Target: translation elongation factor EF-Tu/EF1A, C-terminal domain-containing protein, from Bacteria.

Target sequence (its residues carry no prefix): MFSFTDNLDIVDNKPIVVLAKIAMAPTDKGGRIGPFTKGLRPNHNFGSEEDRIFYIGQIEVPESEWVYPGETRELSITFLNARGLAEMLTPGRTWRIQEGPKLIGTGTVIAIE

Starting antibody Fv (H: heavy chain, L: light chain, each numbered sequentially): VH: QVQLQESGPGLVAPSQSLSITCTVSGFSLTTFDVNWVRQPPGKGLEWLGMIDYLGNTAYNSALKSRLSISKDNSKSQVFLKMNSLHTDDTARYYCARFEFLKGFYWGQGTTLTVSS VL: DIVLTQSPASLSASVGETVTITCRASGNVFNLFAWYQQKQGKSPQLLVYYADNLADGVPSRFSGSGSGTQYSLKINSLQPEDFGSYYCQHLLLYPTTFGGGTKLEIK

The structures and binding outcomes described here are all computed by models; none has been measured in an experiment.

### Step 1: L:F30N

The first substitution is L:F30N, in CDR-L1 of the starting design, which serves as the first baseline. The aromatic side chain of L:F30 lies against the target's I10. L:F30N: no real change in predicted binding. The asparagine still touches I10, and no other contact is seen to shift. The likely reason is that the smaller, polar side chain keeps enough of the original contact to offset the loss of the ring. The baseline stays as it was.

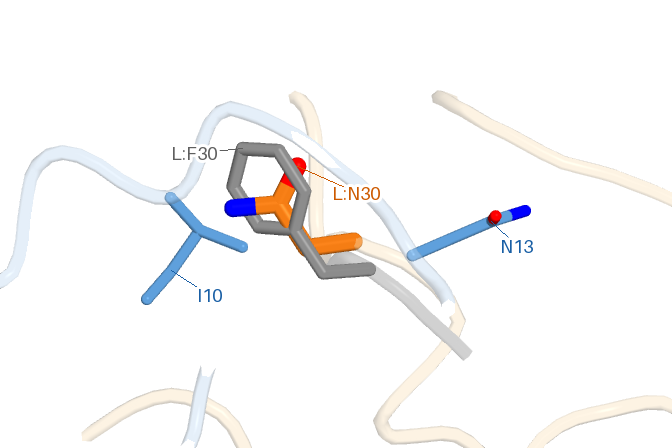
Close-up of L:F30N with the target's I10 and N13; the old side chain is gray, the new one orange and the target residues blue. These views use one predicted model apiece and draw its polar contacts as dashes; a bond that most other predictions lack is treated as absent in the text.

### Step 2: H:Y53I

This step returns to the starting design and makes the substitution H:Y53I in CDR-H2. H:Y53 sits among three target residues, L40, R41 and E99, with its aromatic ring against them. The reading on H:Y53I is a probable loss in affinity, and the predicted loss is large. The model finds no placement of the variant that it can trust, so no new contacts can be described. Isoleucine is greasy but has neither a ring nor a hydroxyl group, and the mixed surroundings of L40, R41 and E99 probably need one or both. The baseline is unchanged.

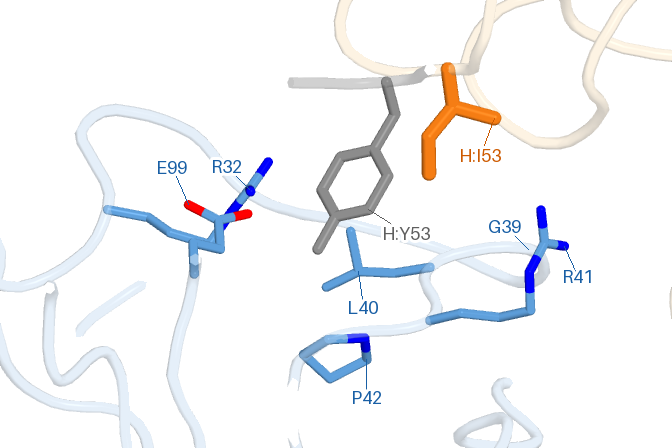
Close-up of H:Y53I with the target's R32, G39, L40, R41, P42 and E99.

### Step 3: H:L54D

The next residue along CDR-H2 is H:L54, whose side chain rests against the target's E99. The substitution is H:L54D, again in the starting design. For the H:L54D variant, the predicted binding affinity declines sharply. Here too the model gives no dependable pose, and the new contacts remain unknown. A likely reason is the loss of leucine's greasy bulk, since aspartate is shorter and charged. Its negative charge would also sit near that of E99, which can only add to the difficulty. The baseline is unchanged.

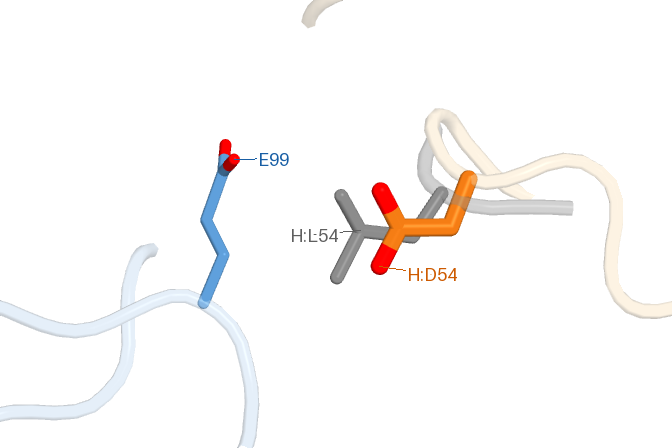
Close-up of H:L54D with the target's E99.

### Step 4: H:L54K

The same position is now given the opposite charge, with the substitution H:L54K in the starting design. As before, the residue being replaced is a leucine in contact with E99. With H:L54K, the overall complex is predicted to be much more loosely bound. No reliable pose emerges, so it cannot be said whether the lysine reaches E99. A positive charge could in principle attract this glutamate, so repulsion cannot explain both results at this position. What aspartate and lysine share is the loss of a compact, greasy side chain, and that is the more likely cause. The baseline is unchanged.

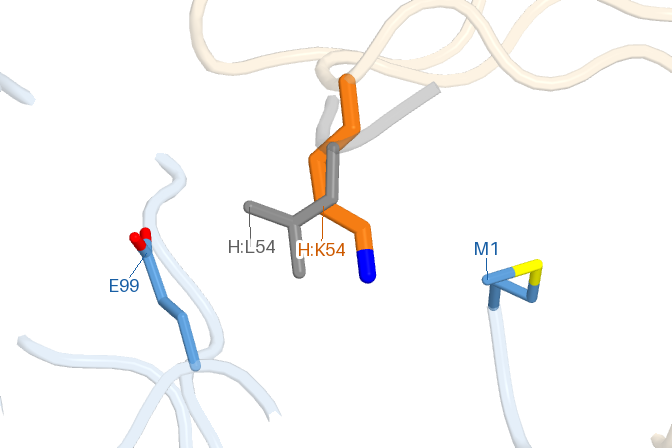
Close-up of H:L54K with the target's M1 and E99.

### Step 5: H:F100L

H:F100, in CDR-H3, reaches into a mostly greasy patch of the target, touching R41, I56, Q58 and L80. The substitution is H:F100L, in the starting design. It seems that H:F100L, when placed in the baseline, is unfavorable to binding, by a plain margin in the prediction. The leucine keeps all four contacts and adds F2, while L:N31 loses its hydrogen bond to N13 elsewhere in the interface. The number of neighbors therefore does not explain the result. The smaller, non-aromatic side chain probably fills the patch less well. The baseline is unchanged.

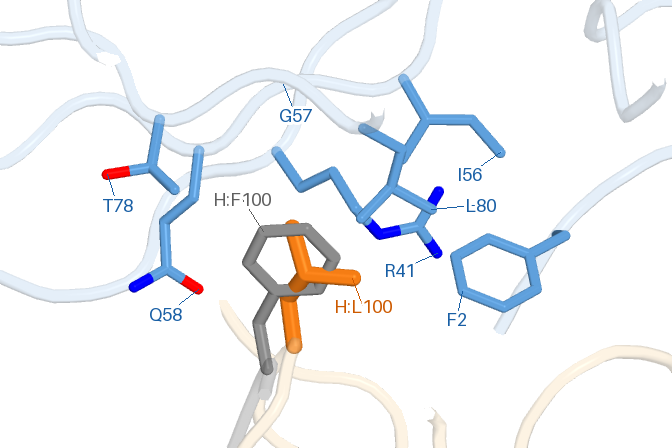
Close-up of H:F100L with the target's F2, R41, I56, G57, Q58, T78 and L80.

### Step 6: L:Y50F

L:Y50, in CDR-L2, hydrogen-bonds through its side chain to the backbone of N13 and lies against P15. The substitution L:Y50F, in the starting design, removes only the hydroxyl group. L:Y50F: about the same binding, as predicted. The phenylalanine now rests against N13 without the hydrogen bond, and L:N31 loses its own bond to N13. In exchange, H:L101 gains contact with L80. The retained aromatic ring probably carries much of this residue's value, with the hydroxyl adding less. The baseline is unchanged.

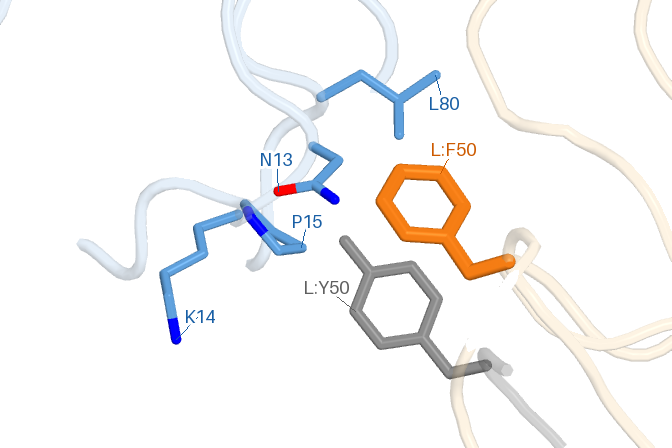
Close-up of L:Y50F with the target's N13, K14, P15 and L80.

### Step 7: H:Y53R

H:Y53 is varied again in the starting design, this time by the substitution H:Y53R. The tyrosine's contacts are those of step 2: L40, R41 and E99. The reading on H:Y53R is a probable loss in affinity, again predicted to be large. The model offers no pose worth trusting, so any new contact is unknown. Arginine could pair with E99 but would also bring a positive charge close to R41. Like isoleucine, it lacks the aromatic ring, and this shared loss is the simplest explanation for both results. The baseline is unchanged.

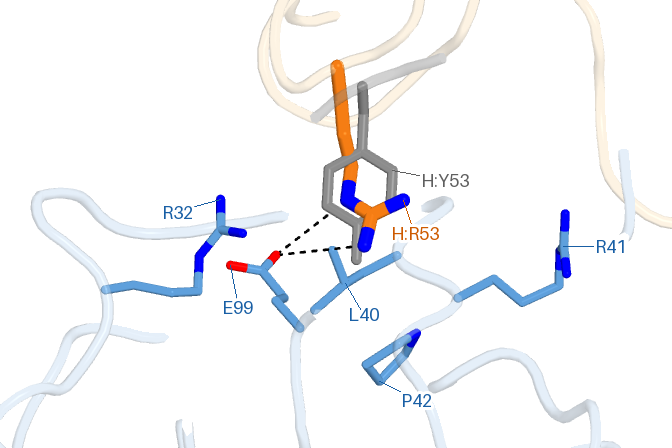
Close-up of H:Y53R with the target's R32, L40, R41, P42 and E99.

### Step 8: L:L93T

L:L93, in CDR-L3, rests against the target's L8, one greasy side chain on another. The substitution is L:L93T, in the starting design. For the L:L93T variant, the predicted binding affinity improves by a plain margin. The threonine only grazes L8 and M1, while H:T31, on the other chain, gains contact with G39. The local contact becomes lighter, so the contacts do not clearly explain the gain. Perhaps a small, partly polar side chain simply suits this spot better. L:L93T is carried forward, and the baseline now contains it.

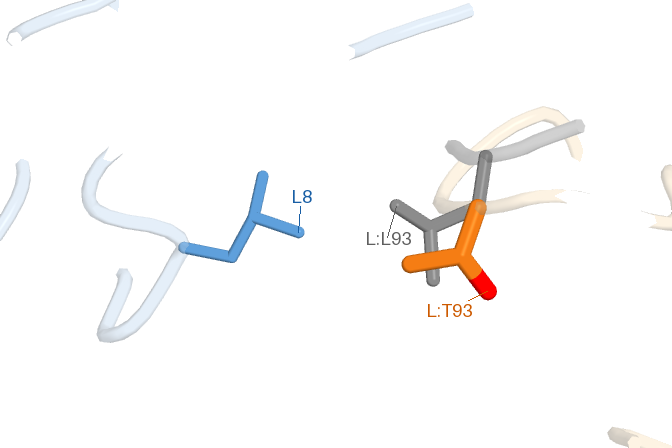
Close-up of L:L93T with the target's L8.

### Step 9: L:N31Y

L:N31, in CDR-L1, touches N13 and shares a hydrogen bond with it. The substitution L:N31Y is made in the baseline that carries L:L93T. With L:N31Y, the overall complex seems more loosely bound, according to the prediction. The tyrosine lies against D12 and N13 but no longer makes the hydrogen bond. Other contacts reshuffle: H:T31 trades G39 for F36, H:F100 gains G57 and H:L101 gains L80, while H:Y53 loses a hydrogen bond to E99 and L:L32 loses L80. The much larger side chain probably disturbs a fit that suited asparagine. The baseline is unchanged.

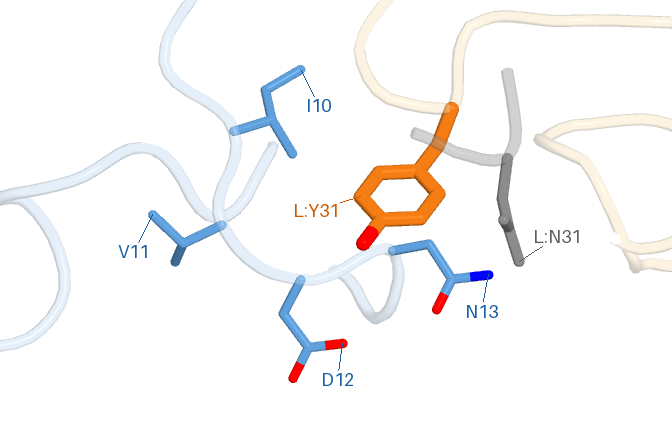
Close-up of L:N31Y with the target's I10, V11, D12 and N13.

### Step 10: H:F98G

H:F98, in CDR-H3, places its ring against the target's M1. The substitution H:F98G removes the side chain entirely, in the baseline with L:L93T. It seems that H:F98G, when placed in the baseline, is strongly unfavorable to predicted binding. No trustworthy pose is found. Glycine has no side chain to offer M1 and also makes the loop more flexible, and either effect could contribute. The baseline is unchanged.

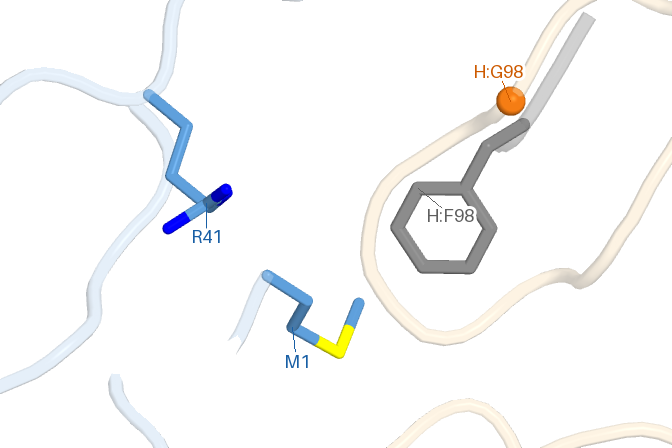
Close-up of H:F98G with the target's M1 and R41.

### Step 11: L:Y50G

L:Y50 returns, now with the substitution L:Y50G in the baseline with L:L93T. The tyrosine provides a hydrogen bond to the backbone of N13 and a surface against P15. L:Y50G: a worse binder, by prediction. The glycine holds no lasting contact with the target. L:L32 picks up F2, but L:Y94 lets it go. Glycine loses the ring as well as the hydroxyl, whereas the phenylalanine of step 6 lost only the hydroxyl and was predicted to cost nothing clear. The ring therefore seems the more important part. The baseline is unchanged.

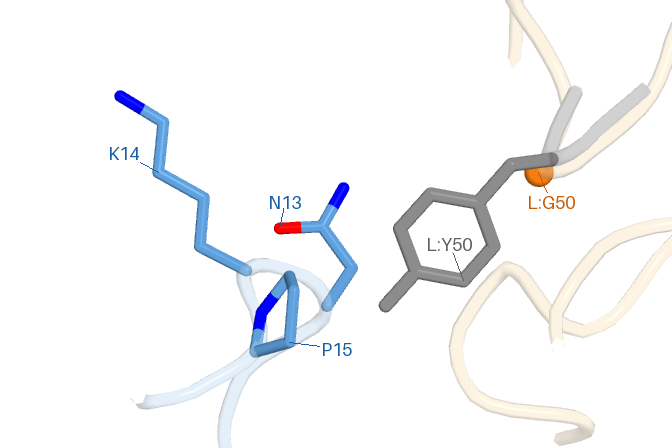
Close-up of L:Y50G with the target's N13, K14 and P15.

### Step 12: H:F98N

H:F98 is tested a second time with the substitution H:F98N, in the baseline with L:L93T. As in step 10, the side chain at stake is the one against M1. The reading on H:F98N is a probable loss in affinity, of plain size in the prediction. The asparagine keeps no stable contact with the target, H:T31 loses G39 and L:Y94 loses F2. A small, polar side chain is probably a poor partner for the greasy M1. The baseline is unchanged.

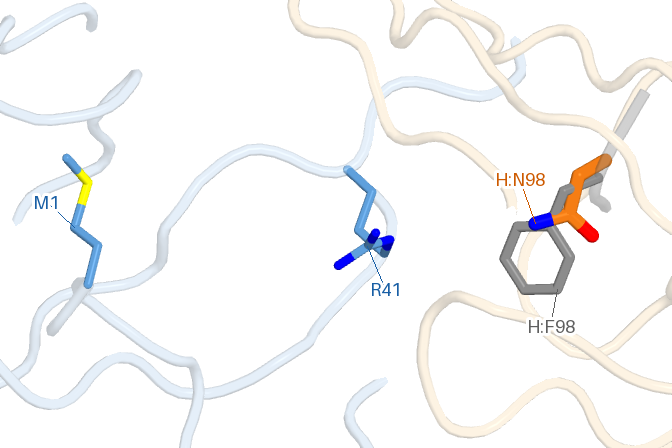
Close-up of H:F98N with the target's M1 and R41.

### Step 13: L:T96D

L:T96, in CDR-L3, also touches M1. The substitution is L:T96D, in the baseline with L:L93T. For the L:T96D variant, the predicted binding affinity improves plainly. The aspartate stays against M1, H:W47 gains contact with the same residue and L:L91 loses it. These exchanges roughly balance, so the contacts leave the gain largely unexplained. L:T96D is carried forward, and the baseline now holds L:L93T and L:T96D.

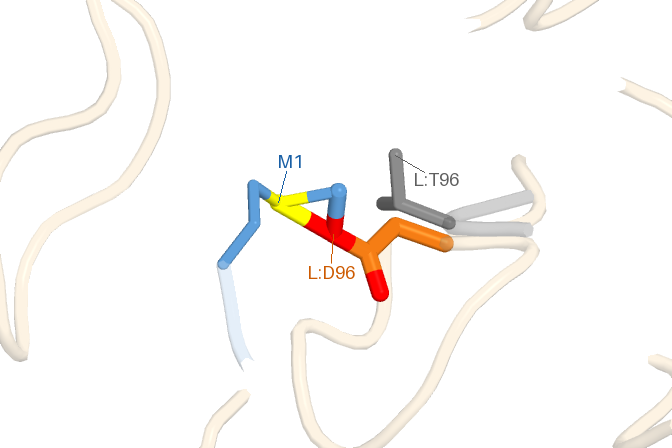
Close-up of L:T96D with the target's M1.

### Step 14: H:L101H

H:L101, in CDR-H3, makes only light contact with P15, T78 and L80. The substitution is H:L101H, in the baseline with both light-chain changes. With H:L101H, the overall complex is predicted to be far more loosely bound. The model settles on no dependable pose. Histidine is more polar than leucine and differently shaped, which probably suits the surroundings of P15 and L80 poorly, though such light contacts alone hardly account for so large a loss. The baseline is unchanged.

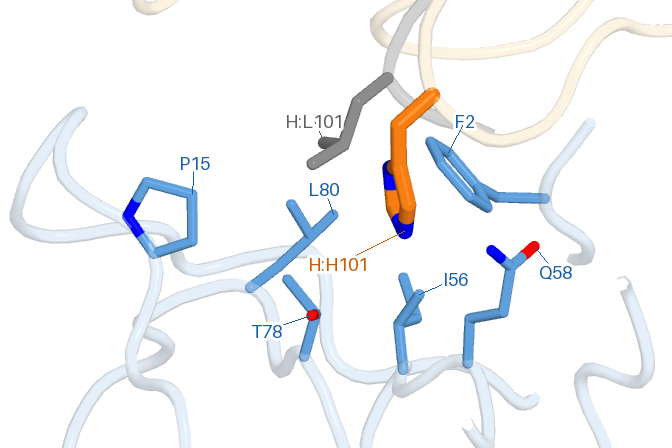
Close-up of H:L101H, laid onto the earlier design's pose, with the target's F2, P15, I56, Q58, T78 and L80.

### Step 15: H:Y53E

The substitution H:Y53E is made in the same baseline. Here H:Y53 touches L40 and E99 and also forms a hydrogen bond with E99. It seems that H:Y53E, when placed in the baseline, is strongly unfavorable to binding, as modelled. The glutamate keeps no lasting contact. H:D33 gains a hydrogen bond to the backbone of M1, and H:L101 gains P15 and L80, but H:W47 loses M1, H:L54 loses E99 and L:T93 loses L8. Besides losing the ring, the variant probably suffers from a negative charge close to E99. The baseline is unchanged.

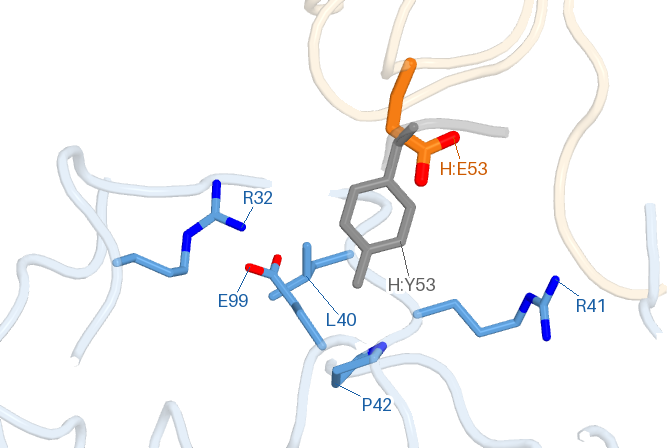
Close-up of H:Y53E with the target's R32, L40, R41, P42 and E99.

### Step 16: L:F30N

The substitution of step 1, L:F30N, is repeated in the baseline with L:L93T and L:T96D. L:F30 still lies against I10. L:F30N: a worse binder this time, by prediction. The asparagine touches I10 and its side chain hydrogen-bonds to the backbone of I10, but L:Y94 loses F2. The aromatic ring may be worth more against greasy I10 than the new bond, although the level result in step 1 keeps this tentative. The baseline is unchanged.

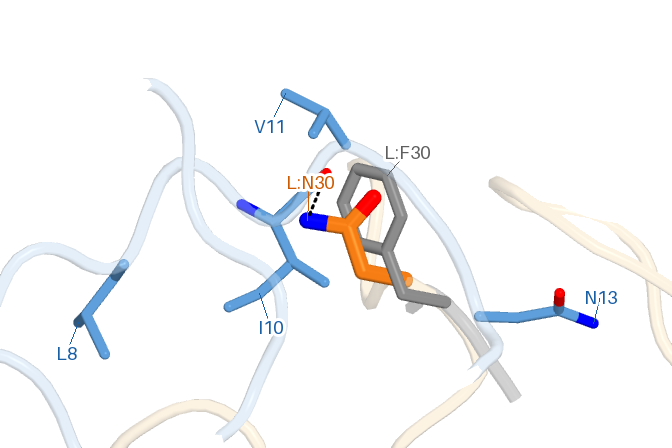
Close-up of L:F30N with the target's L8, I10, V11 and N13.

### Step 17: H:T31I

H:T31, in CDR-H1, touches G39 and L40. The substitution is H:T31I, in the baseline with both light-chain changes. The reading on H:T31I is a probable gain in affinity, of plain size in the prediction. The isoleucine keeps both contacts and adds F36 and T37. Its larger, greasier side chain probably covers more of this loop, F36 and L40 in particular. H:T31I is carried forward.

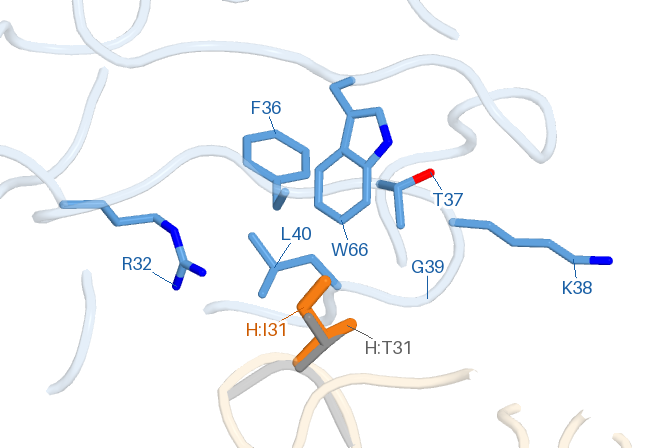
Close-up of H:T31I with the target's R32, F36, T37, K38, G39, L40 and W66.

### The final design

The best design combines L:L93T, L:T96D and H:T31I, and is predicted to bind far better than the starting one.

Final sequence: VH: QVQLQESGPGLVAPSQSLSITCTVSGFSLTIFDVNWVRQPPGKGLEWLGMIDYLGNTAYNSALKSRLSISKDNSKSQVFLKMNSLHTDDTARYYCARFEFLKGFYWGQGTTLTVSS VL: DIVLTQSPASLSASVGETVTITCRASGNVFNLFAWYQQKQGKSPQLLVYYADNLADGVPSRFSGSGSGTQYSLKINSLQPEDFGSYYCQHLLTYPDTFGGGTKLEIK

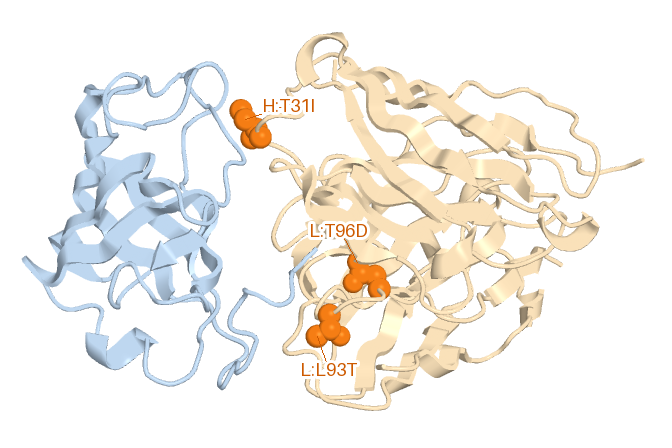
The whole final complex, with the target in pale blue, the binder in pale orange and the side chains that differ from the start as orange spheres.

### What this target favors

The predictions favor an aromatic, hydrogen-bonding residue at H:53, where tyrosine meets L40 and E99; isoleucine, arginine and glutamate all fare far worse. H:54 favors a greasy side chain beside E99, and a charge of either sign is best avoided. In CDR-H3, H:98 favors an aromatic ring against M1, H:100 favors phenylalanine over leucine in the patch around I56 and L80, and H:101 favors leucine over histidine. At H:31, a greasy, branched side chain suits the loop from F36 to L40.

On the light chain, L:50 needs its ring more than its hydroxyl, and L:31 favors asparagine over a bulky tyrosine beside N13. Phenylalanine at L:30 is the safer choice, though its advantage depends on the baseline. Threonine at L:93 and aspartate at L:96 are both favored for reasons the contacts do not settle. H:D33, which forms a salt bridge with R41, is never varied, so its importance is only presumed.